The target is a DUF4783 domain-containing protein from a Saprospiraceae bacterium.

Target sequence: MMRILRICVFLFLSQLASGQNINGVFEAIRKVDLVALNVLFDNKMEYCYDNQIEFVDKTIALKALKAFLERNAPKSMTPMHKGNSKGDDSNFAIAIMESTNGKKFRFYIYAETIQGKTLVQELRIDKVN

Starting nanobody, numbered sequentially along the chain: QVQLQESGGGLVQAGGSLRLSCAASGRTSILRVMGWFRQAPGKEREFVAAIDSKTGETYDADSVKGRFAISRDNAKNTVYLQMNSLKPEDTAVYYCAAGRHNYLSPDPSVYSYWGQGTQVTVSS

Computed backbone of the complex, before any changes:
């Protein structure tokens, strides 16, 4: 039990130490992996759809995101180039989601890294036509 | 929980000056970068200037460099755009924008909070 726990902890910490945990958020969204998203979201966060931004508990944000992804099932999730940022420490990322229903959406996330953990503190979804 | 309100727009002759203001209210402590964008009819929203509220660093678009200056009053949670040597090409709706991101970005998609805009019209 202790050896198995140490292996799982090392693999988990190794993934947290990667400089690209923010793109892991987009993969979790594409898969509709709410368990992974519950770990990645901060306890309180901004959630915004269609220019309506609210500061909410993550349970409310996850419920809203789940409903959105039920209406707009992900077909693909393509990260966008963020432009020139100083250093390696951009605290935001953008991706384009194409839904199986033919609609496209821009996802913006803001995250902070606290003690090697990336925590999403803002998720914004905009329509792209 | 953040609201931005622009003021100071209007009609001005070419060569004149205006000062725009943007007051932030609500959860203003989360805001890091504030800036100005503008949109002329039939054009995409264009970056004008941004300021980092923590460091005071500024970034101006090449089209306005030397003529416009962004500044901030931290005590009032207000940013200003001083617009000098105005040209008819500066005619647009000017929007205040703000975000939590830590980069003076010309990309409007990284700014989460927007004002409703103020019209600036520069006549010949």
């Amino acid at each position: 039990m202790m050896r198995i726990l140490r292996i799982c902890v090392f693999l988990f910490l190794s993934q947290l130490a990667s400089g690209q945990n923010i793109n892991g958020v987009f993969e979790a969204i594409r898969k509709v992996d709410l368990v992974a998203l519950n770990v990645l979201f901060d306890n309180k966060m901004e959630y915004c759809y269609d220019n309506q931004i609210e500061f909410v508990d993550k349970t409310i944000a996850l419920k809203a995101l789940k409903a959105f992804l039920e209406r707009n099932a992900p077909k693909s999730m393509t990260p966008m180039h963020k432009g020139n940022s100083k250093g390696d420490d951009s605290n935001f990322a953008i991706a384009i989601m194409e839904s199986t229903n033919g609609k496209k959406f821009r996802f913006y996330i803001y995250a902070e890294t606290i003690q090697g953990k990336t925590l999403v503190q803002e998720l914004r979804i905009d329509k792209v036509n | 929980q953040v609201q931005l309100q622009e003021s100071g727009g209007g009609l001005v002759q070419a060569g004149g000056s205006l000062r725009l203001s943007c007051a932030a209210s609500g959860r203003t402590s989360i805001l890091r970068v504030m800036g100005w964008f503008r949109q002329a009819p039939g054009k995409e929203r264009e970056f004008v200037a941004a300021i980092d509220s923590k460091t005071g660093e500024t970034y101006d678009a090449d089209s306005v460099k030397g003529r416009f200056a962004i500044s901030r009053d931290n005590a009032k949670n207000t940013v200003y755009l001083q617009m000098n040597s105005l040209k008819p090409e500066d005619t647009a709706v000017y929007y205040c924008a703000a975000g939590r991101h830590n980069y003076l970005s010309p990309d409007p998609s990284v700014y989460s909070y927007w004002g409703q805009g103020t019209q600036v019209t520069v006549s010949s």

All structures and binding outcomes here are computed predictions, not measurements.

The binder's R100, in CDR3, forms a salt bridge with target E46, lies against Y110 and hydrogen-bonds to Q121. Binder H101 rests on target F92, and binder Y111 grazes target R124. True or false: R100T, H101T and Y111F together would cost some binding?

True: predicted binding falls sharply, and the starting design remains the running best. The mutant cannot be placed reliably on the target. Threonine lacks arginine's reach and charge, a plausible cause, although the mutations are not tested separately.

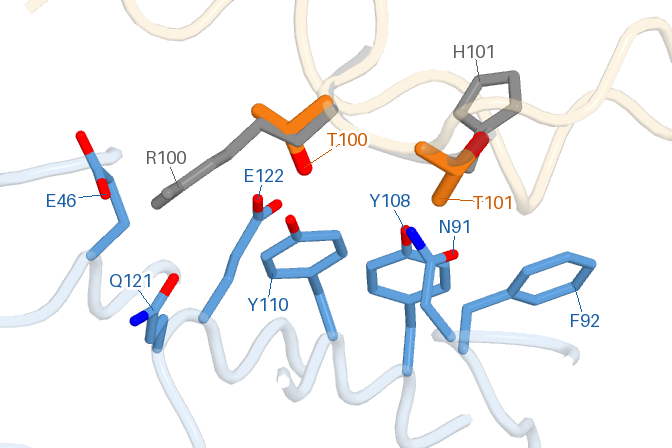
R100T and H101T overlaid on the earlier pose near target E46, F92, Y110 and Q121, with old side chains gray, new ones orange and target residues blue. Throughout, dashed lines are the polar contacts of just the one model drawn; the text goes by what most predictions agree on, which may be fewer bonds.

Binder N102 sits against target N91 and shares a backbone hydrogen bond with it. How does the N102S mutant compare with the running best in affinity?

It is predicted to bind better and becomes the running best. S102 makes a backbone hydrogen bond to target S85 instead, and binder R32 gains a salt bridge with target D88. The smaller side chain may let CDR3 settle more comfortably against this target loop.

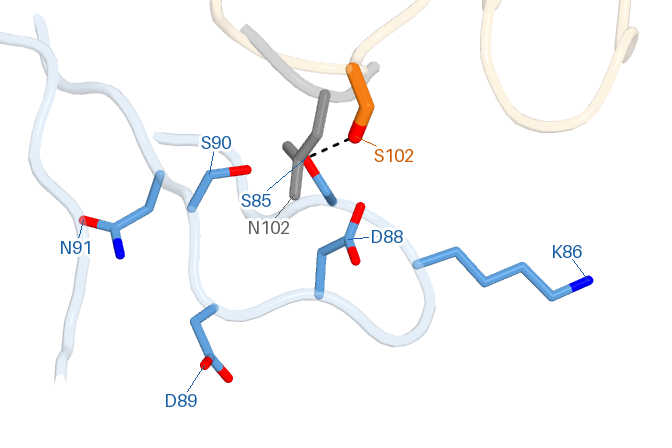
N102S beside target S85, D88 and N91.

Binder D107, further along CDR3, has no lasting contact with the target. Is D107N likely to strengthen binding?

No, it is predicted to weaken it, so D107 stays. Asparagine finds no steady partner either, and the salt bridge between binder R32 and target D88 disappears. The effect may be indirect, since the contacts at position 107 do not explain it.

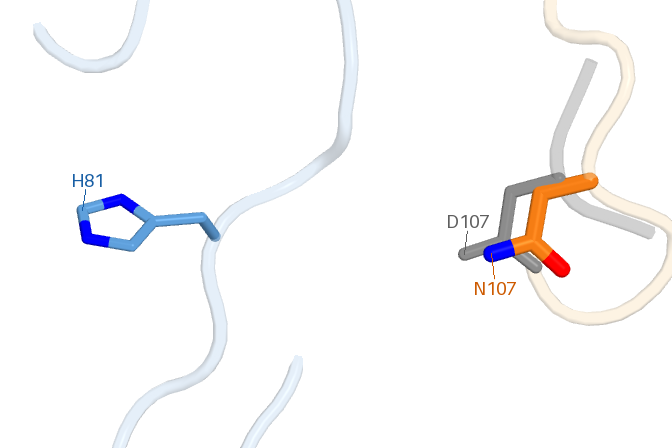
D107N near target H81.

Binder I30, in CDR1, only brushes target E46, while binder S109 leans on target R106 and has a backbone hydrogen bond to R124. Is binding gained or reduced with I30R and S109E?

Greatly reduced, in the prediction, and neither mutation is kept. E109 retains serine's contacts, binder R30 hydrogen-bonds to target Q121, and binder Y113 gains a hydrogen bond to target E46. These contacts do not account for the loss. Glutamate forms no salt bridge with the nearby target arginines, so perhaps the new charges shed water without enough in return.

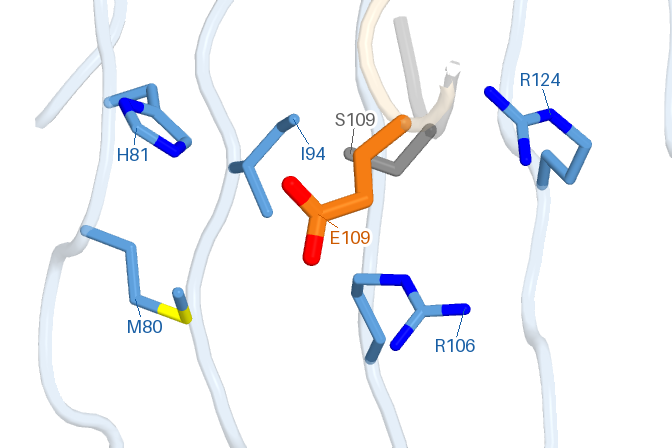
S109E with target I94, R106 and R124.

Binder Y103 covers target G83, N84, S85 and F92 and hydrogen-bonds to the N84 backbone. Binder S109 meets target R106 and R124, and binder Y113 rests on target I53. Would I regret ordering a mutant with Y103F, S109M and Y113L?

Probably: modelled binding is much worse, and the running best stands. F103 keeps only target F92, L113 has no stable contact, and binder S112 loses its hydrogen bond to target R124. M109 lies against target I94 and R106 but lacks the backbone bond to R124. The damage may come from several places, so no single mutation takes the blame.

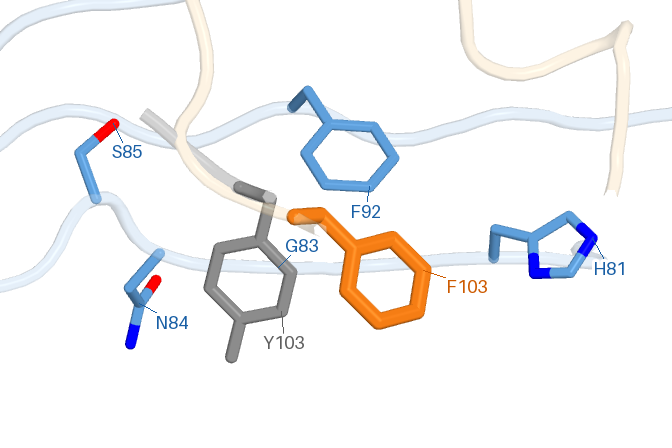
Y103F with target G83, N84, S85 and F92.

Binder Y103 still spans target G83 to S85 and F92, and binder D107 still has no steady partner. Does a mutant with Y103V and D107H show enhanced affinity over the running best?

Yes, predicted affinity is enhanced, and both mutations carry forward. V103 nestles against target D88, D89 and F92, while H107 touches target G83 and hydrogen-bonds to the K82 backbone. Binder E57 and T58 gain contacts with target K86, and binder H101 with target D89, although binder R32 loses its salt bridge to target D88. The target loop seems to find a different fit around the pair, and either mutation could be responsible.

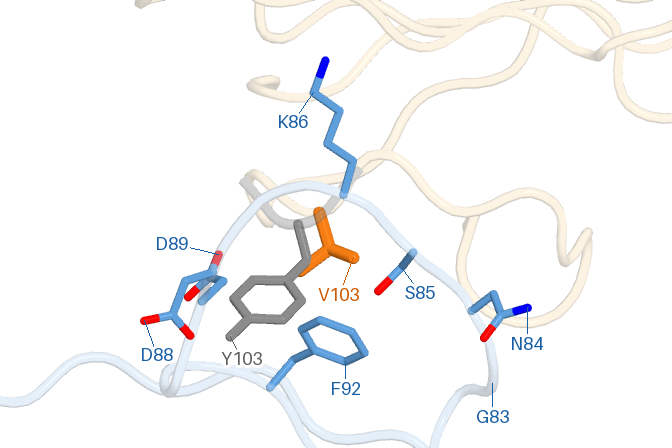
Y103V among target N84, D88, D89 and F92.

Binder S102 now has a backbone hydrogen bond to target D89, and binder Y111 just reaches target R124. True or false: S102N with Y111W would cost some binding?

True, computed binding drops, and both are set aside. N102 rests against target S85 without the D89 bond, and W111 makes no more of target R124 than tyrosine does. Binder E57 and T58 lose their hold on target K86, including the E57 salt bridge. This fits the earlier preference for serine at 102, though tryptophan may contribute.

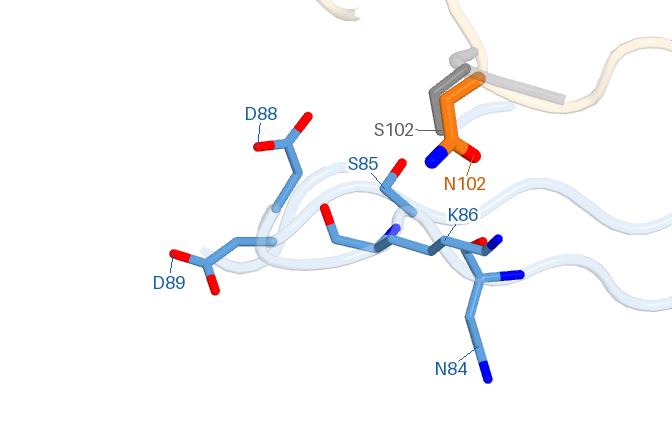
S102N beside target S85, K86 and D89.

Binder R100 pairs with target E46, lies along Y110 and hydrogen-bonds to both the side chain and backbone of Q121. How does R100F compare with the running best in affinity?

It falls far short in the prediction and is dropped. No dependable binding arrangement emerges. This lone mutation shows that the arginine matters: phenylalanine could in principle stack on a tyrosine, but it supplies neither the positive charge nor the hydrogen-bond donors that this site appears to need.

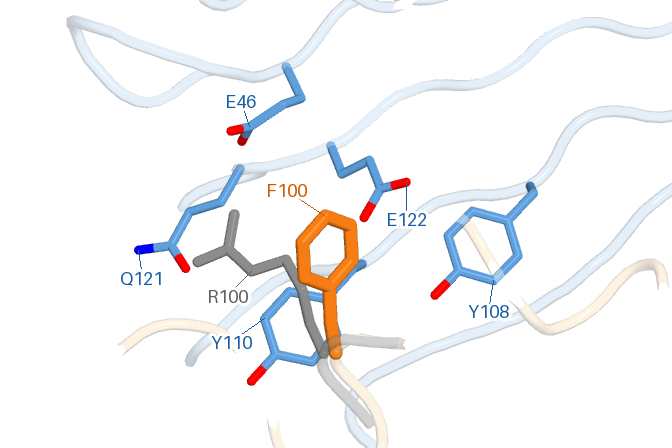
R100F overlaid on the earlier pose, with target E46, Y110 and Q121.

Binder L104 lies against target K86, and their backbones share a hydrogen bond. Is L104W likely to strengthen binding?

No, binding is expected to weaken, and leucine stays. W104 contacts target N84 instead, and binder E57, T58 and Y59 also lose contacts with target K86. The bulky indole probably disturbs how this target loop sits against the binder.

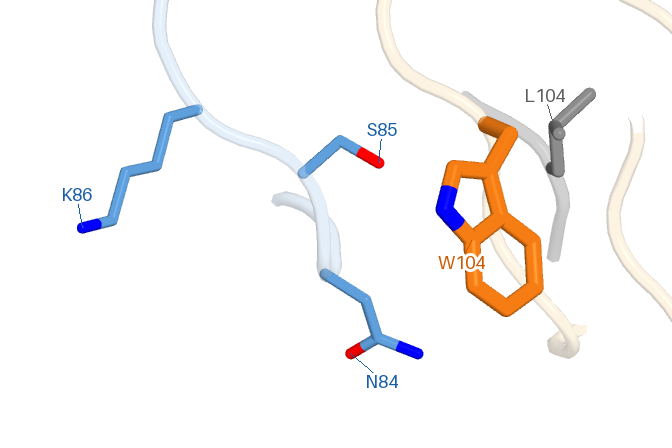
L104W with target N84, S85 and K86.

Binder S105 skims target K82, N84 and S85, binder H107 engages target G83 and the K82 backbone, and binder S109 meets target R106 and R124. Is binding gained or reduced with S105D, H107N and S109Y?

Gained, by prediction, and this mutant becomes the running best. D105 hydrogen-bonds to target H81, and N107 rests against the same histidine. Y109 keeps the contact with target R106 and the backbone bond to R124. Binder S102 gains a backbone bond to target S85 and binder V110 meets target Y108, while binder E57, T58 and Y59 give up contacts with target K86.

Aspartate is a good hydrogen-bond partner for histidine, and an aromatic ring offers arginine a broad surface, so either could help. Asparagine at 107 fares worse than aspartate when tried alone, so its place in this mutant does not show that it helps.

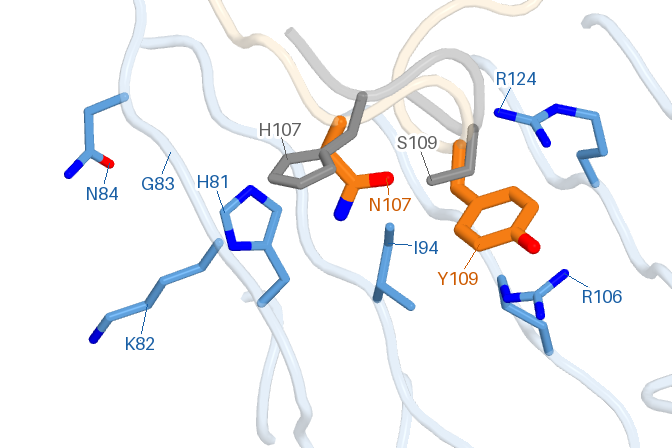
S109Y and H107N with target H81, G83, R106 and R124.

Binder S102 now has a backbone bond to target S85 and a hydrogen bond to the K86 backbone, while binder Y111 remains at the fringe of target R124. Would I regret ordering S102V with Y111S?

Probably, as predicted binding is far poorer, and neither is kept. V102 has no steady partner, and S111 still hardly reaches target R124. The binder shifts: its V103 and V110 leave target F92, and its N107 leaves target H81. New salt bridges, from binder K54 to target D88 and binder R100 to target E122, do not compensate. Losing serine's hydroxyl may loosen the loop, or Y111 may support the shape of CDR3.

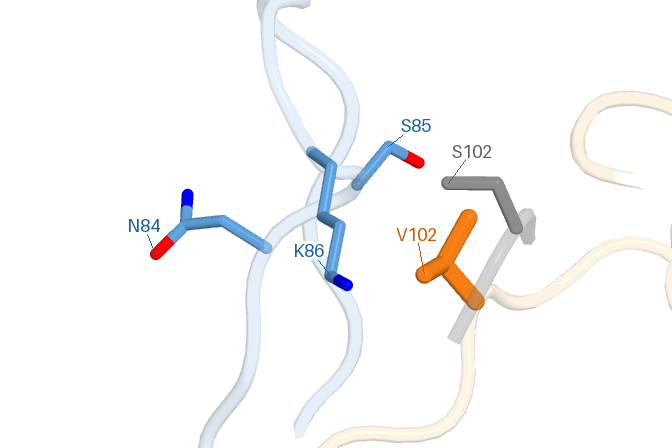
S102V beside target N84, S85 and K86.

Binder Y109 lies on target R106 with a backbone bond to R124, and binder S112 hydrogen-bonds to target E122 and R124. Does a mutant with Y109N and S112N show enhanced affinity over the running best?

No, modelled affinity is greatly diminished, and the running best is unchanged. N109 touches and hydrogen-bonds to target R106 but loses the R124 backbone bond. N112 keeps serine's partners and presses against target Y108 and R124. Binder R100 and Y113 gain contacts with target E122, while binder V110 loses target I94. The contacts do not clearly explain so large a drop, though poorer hydrophobic packing may play a part.

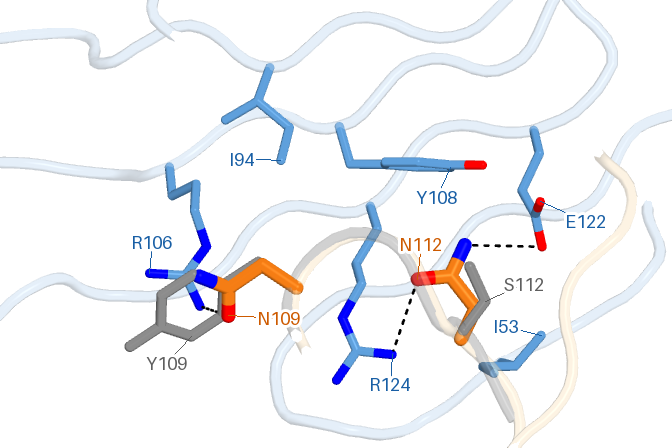
S112N and Y109N with target I94, R106, Y108, E122 and R124.

Binder N107 rests on target H81, binder Y109 engages target R106 and R124, and binder S112 links target E122 and R124. True or false: N107G, Y109F and S112E together would cost some binding?

True, and the predicted loss is large, so all are discarded. The mutant has no reliable placement, leaving the cause uncertain. Glutamate at 112 would bring a negative charge close to target E122, and glycine could make CDR3 too flexible. The effect of removing tyrosine's hydroxyl cannot be separated from these.

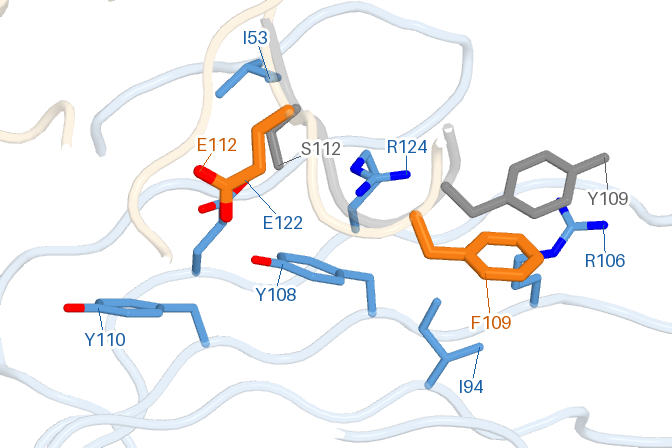
Y109F and S112E overlaid on the earlier pose, with target R106, E122 and R124.

Binder R100 holds target E46, Y110 and Q121, and binder H101 sits against target F92 and Y110. How does a mutant with R100L and H101V compare with the running best in affinity?

It is predicted to fall far short and is not kept. Again, no trustworthy complex emerges. Hydrophobic side chains might seem suited to the target's aromatic rings, but leucine cannot replace arginine's salt bridge or hydrogen bonds. That reading fits threonine and phenylalanine at 100 too, while valine's share remains unknown.

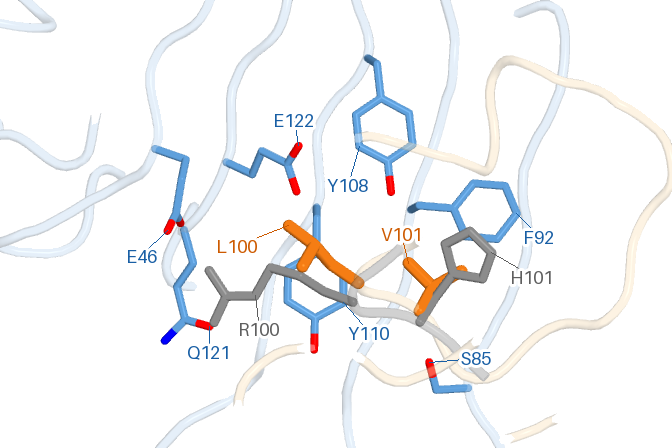
R100L and H101V overlaid on the earlier pose, with target E46, F92, Y110 and Q121.

Binder H101 tucks its ring against target F92 and Y110. Does H101Y alone show enhanced affinity over the running best?

No, computed affinity is sharply diminished, and histidine stays. Y101 keeps those aromatic partners, touches target N91, and lies along target G83, N84 and S85, hydrogen-bonding to their backbone. Binder Y109 also gains a hydrogen bond to target R106. However, binder S102, V103 and V110 lose their contacts with target S85, F92 and I94, respectively. The larger ring apparently makes its contacts at its neighbours' expense.

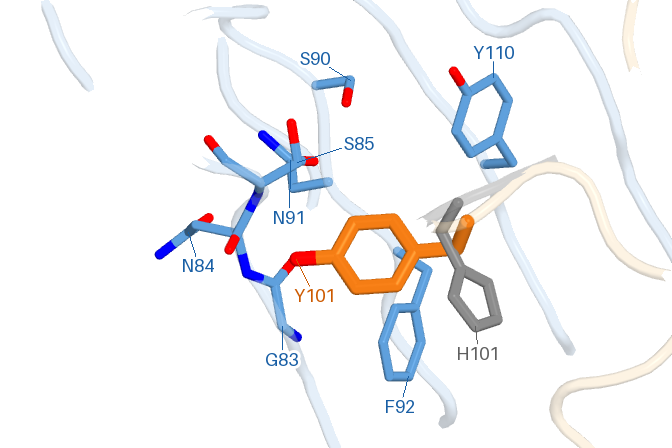
H101Y among target G83, N84, S85, F92 and Y110.

Which design is best overall?

It is the one carrying N102S, Y103V, S105D, D107N and S109Y relative to the start. It is predicted to bind far better than the starting nanobody, and its interface is modelled with confidence.

Final sequence: QVQLQESGGGLVQAGGSLRLSCAASGRTSILRVMGWFRQAPGKEREFVAAIDSKTGETYDADSVKGRFAISRDNAKNTVYLQMNSLKPEDTAVYYCAAGRHSVLDPNPYVYSYWGQGTQVTVSS

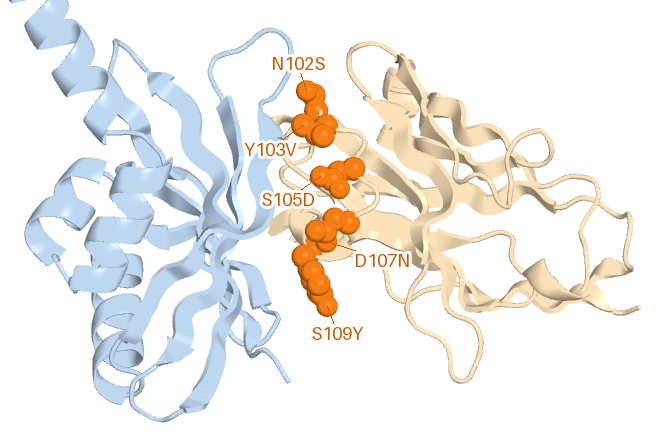
The whole final complex, with the target pale blue, the binder pale orange and side chains that differ from the start as orange spheres.

What does this target want from a binder?

The predictions favor an interface carried mainly by CDR3, with arginine at binder position 100 to engage target E46, Y110 and Q121. Beside it, they favor modest side chains: histidine at 101 against target F92 and Y110, serine at 102 bonding to target S85 and K86, valine at 103 against target G83 and F92, and leucine over tryptophan at 104. Single mutations support these choices, except at 103.

The evidence further along comes from combined mutations. The favored binder has polar D105 and N107 at target H81, aromatic Y109 on target R106, and small, neutral S112 bonding to target E122 and R124. Binder Y113 rests on target I53. Binder V110 offers a hydrophobic surface to target F92, I94 and Y108, and the CDR1 arginines R27 and R32 pair with target E46 and D88, though V110 and these arginines are never varied.

The predictions argue against replacing binder R100 or enlarging positions 101, 102 and 104, and less certainly against glutamate at 109 or 112. They favor side chains that fit together with their neighbours, since extra contacts at one position can come with a worse interface overall.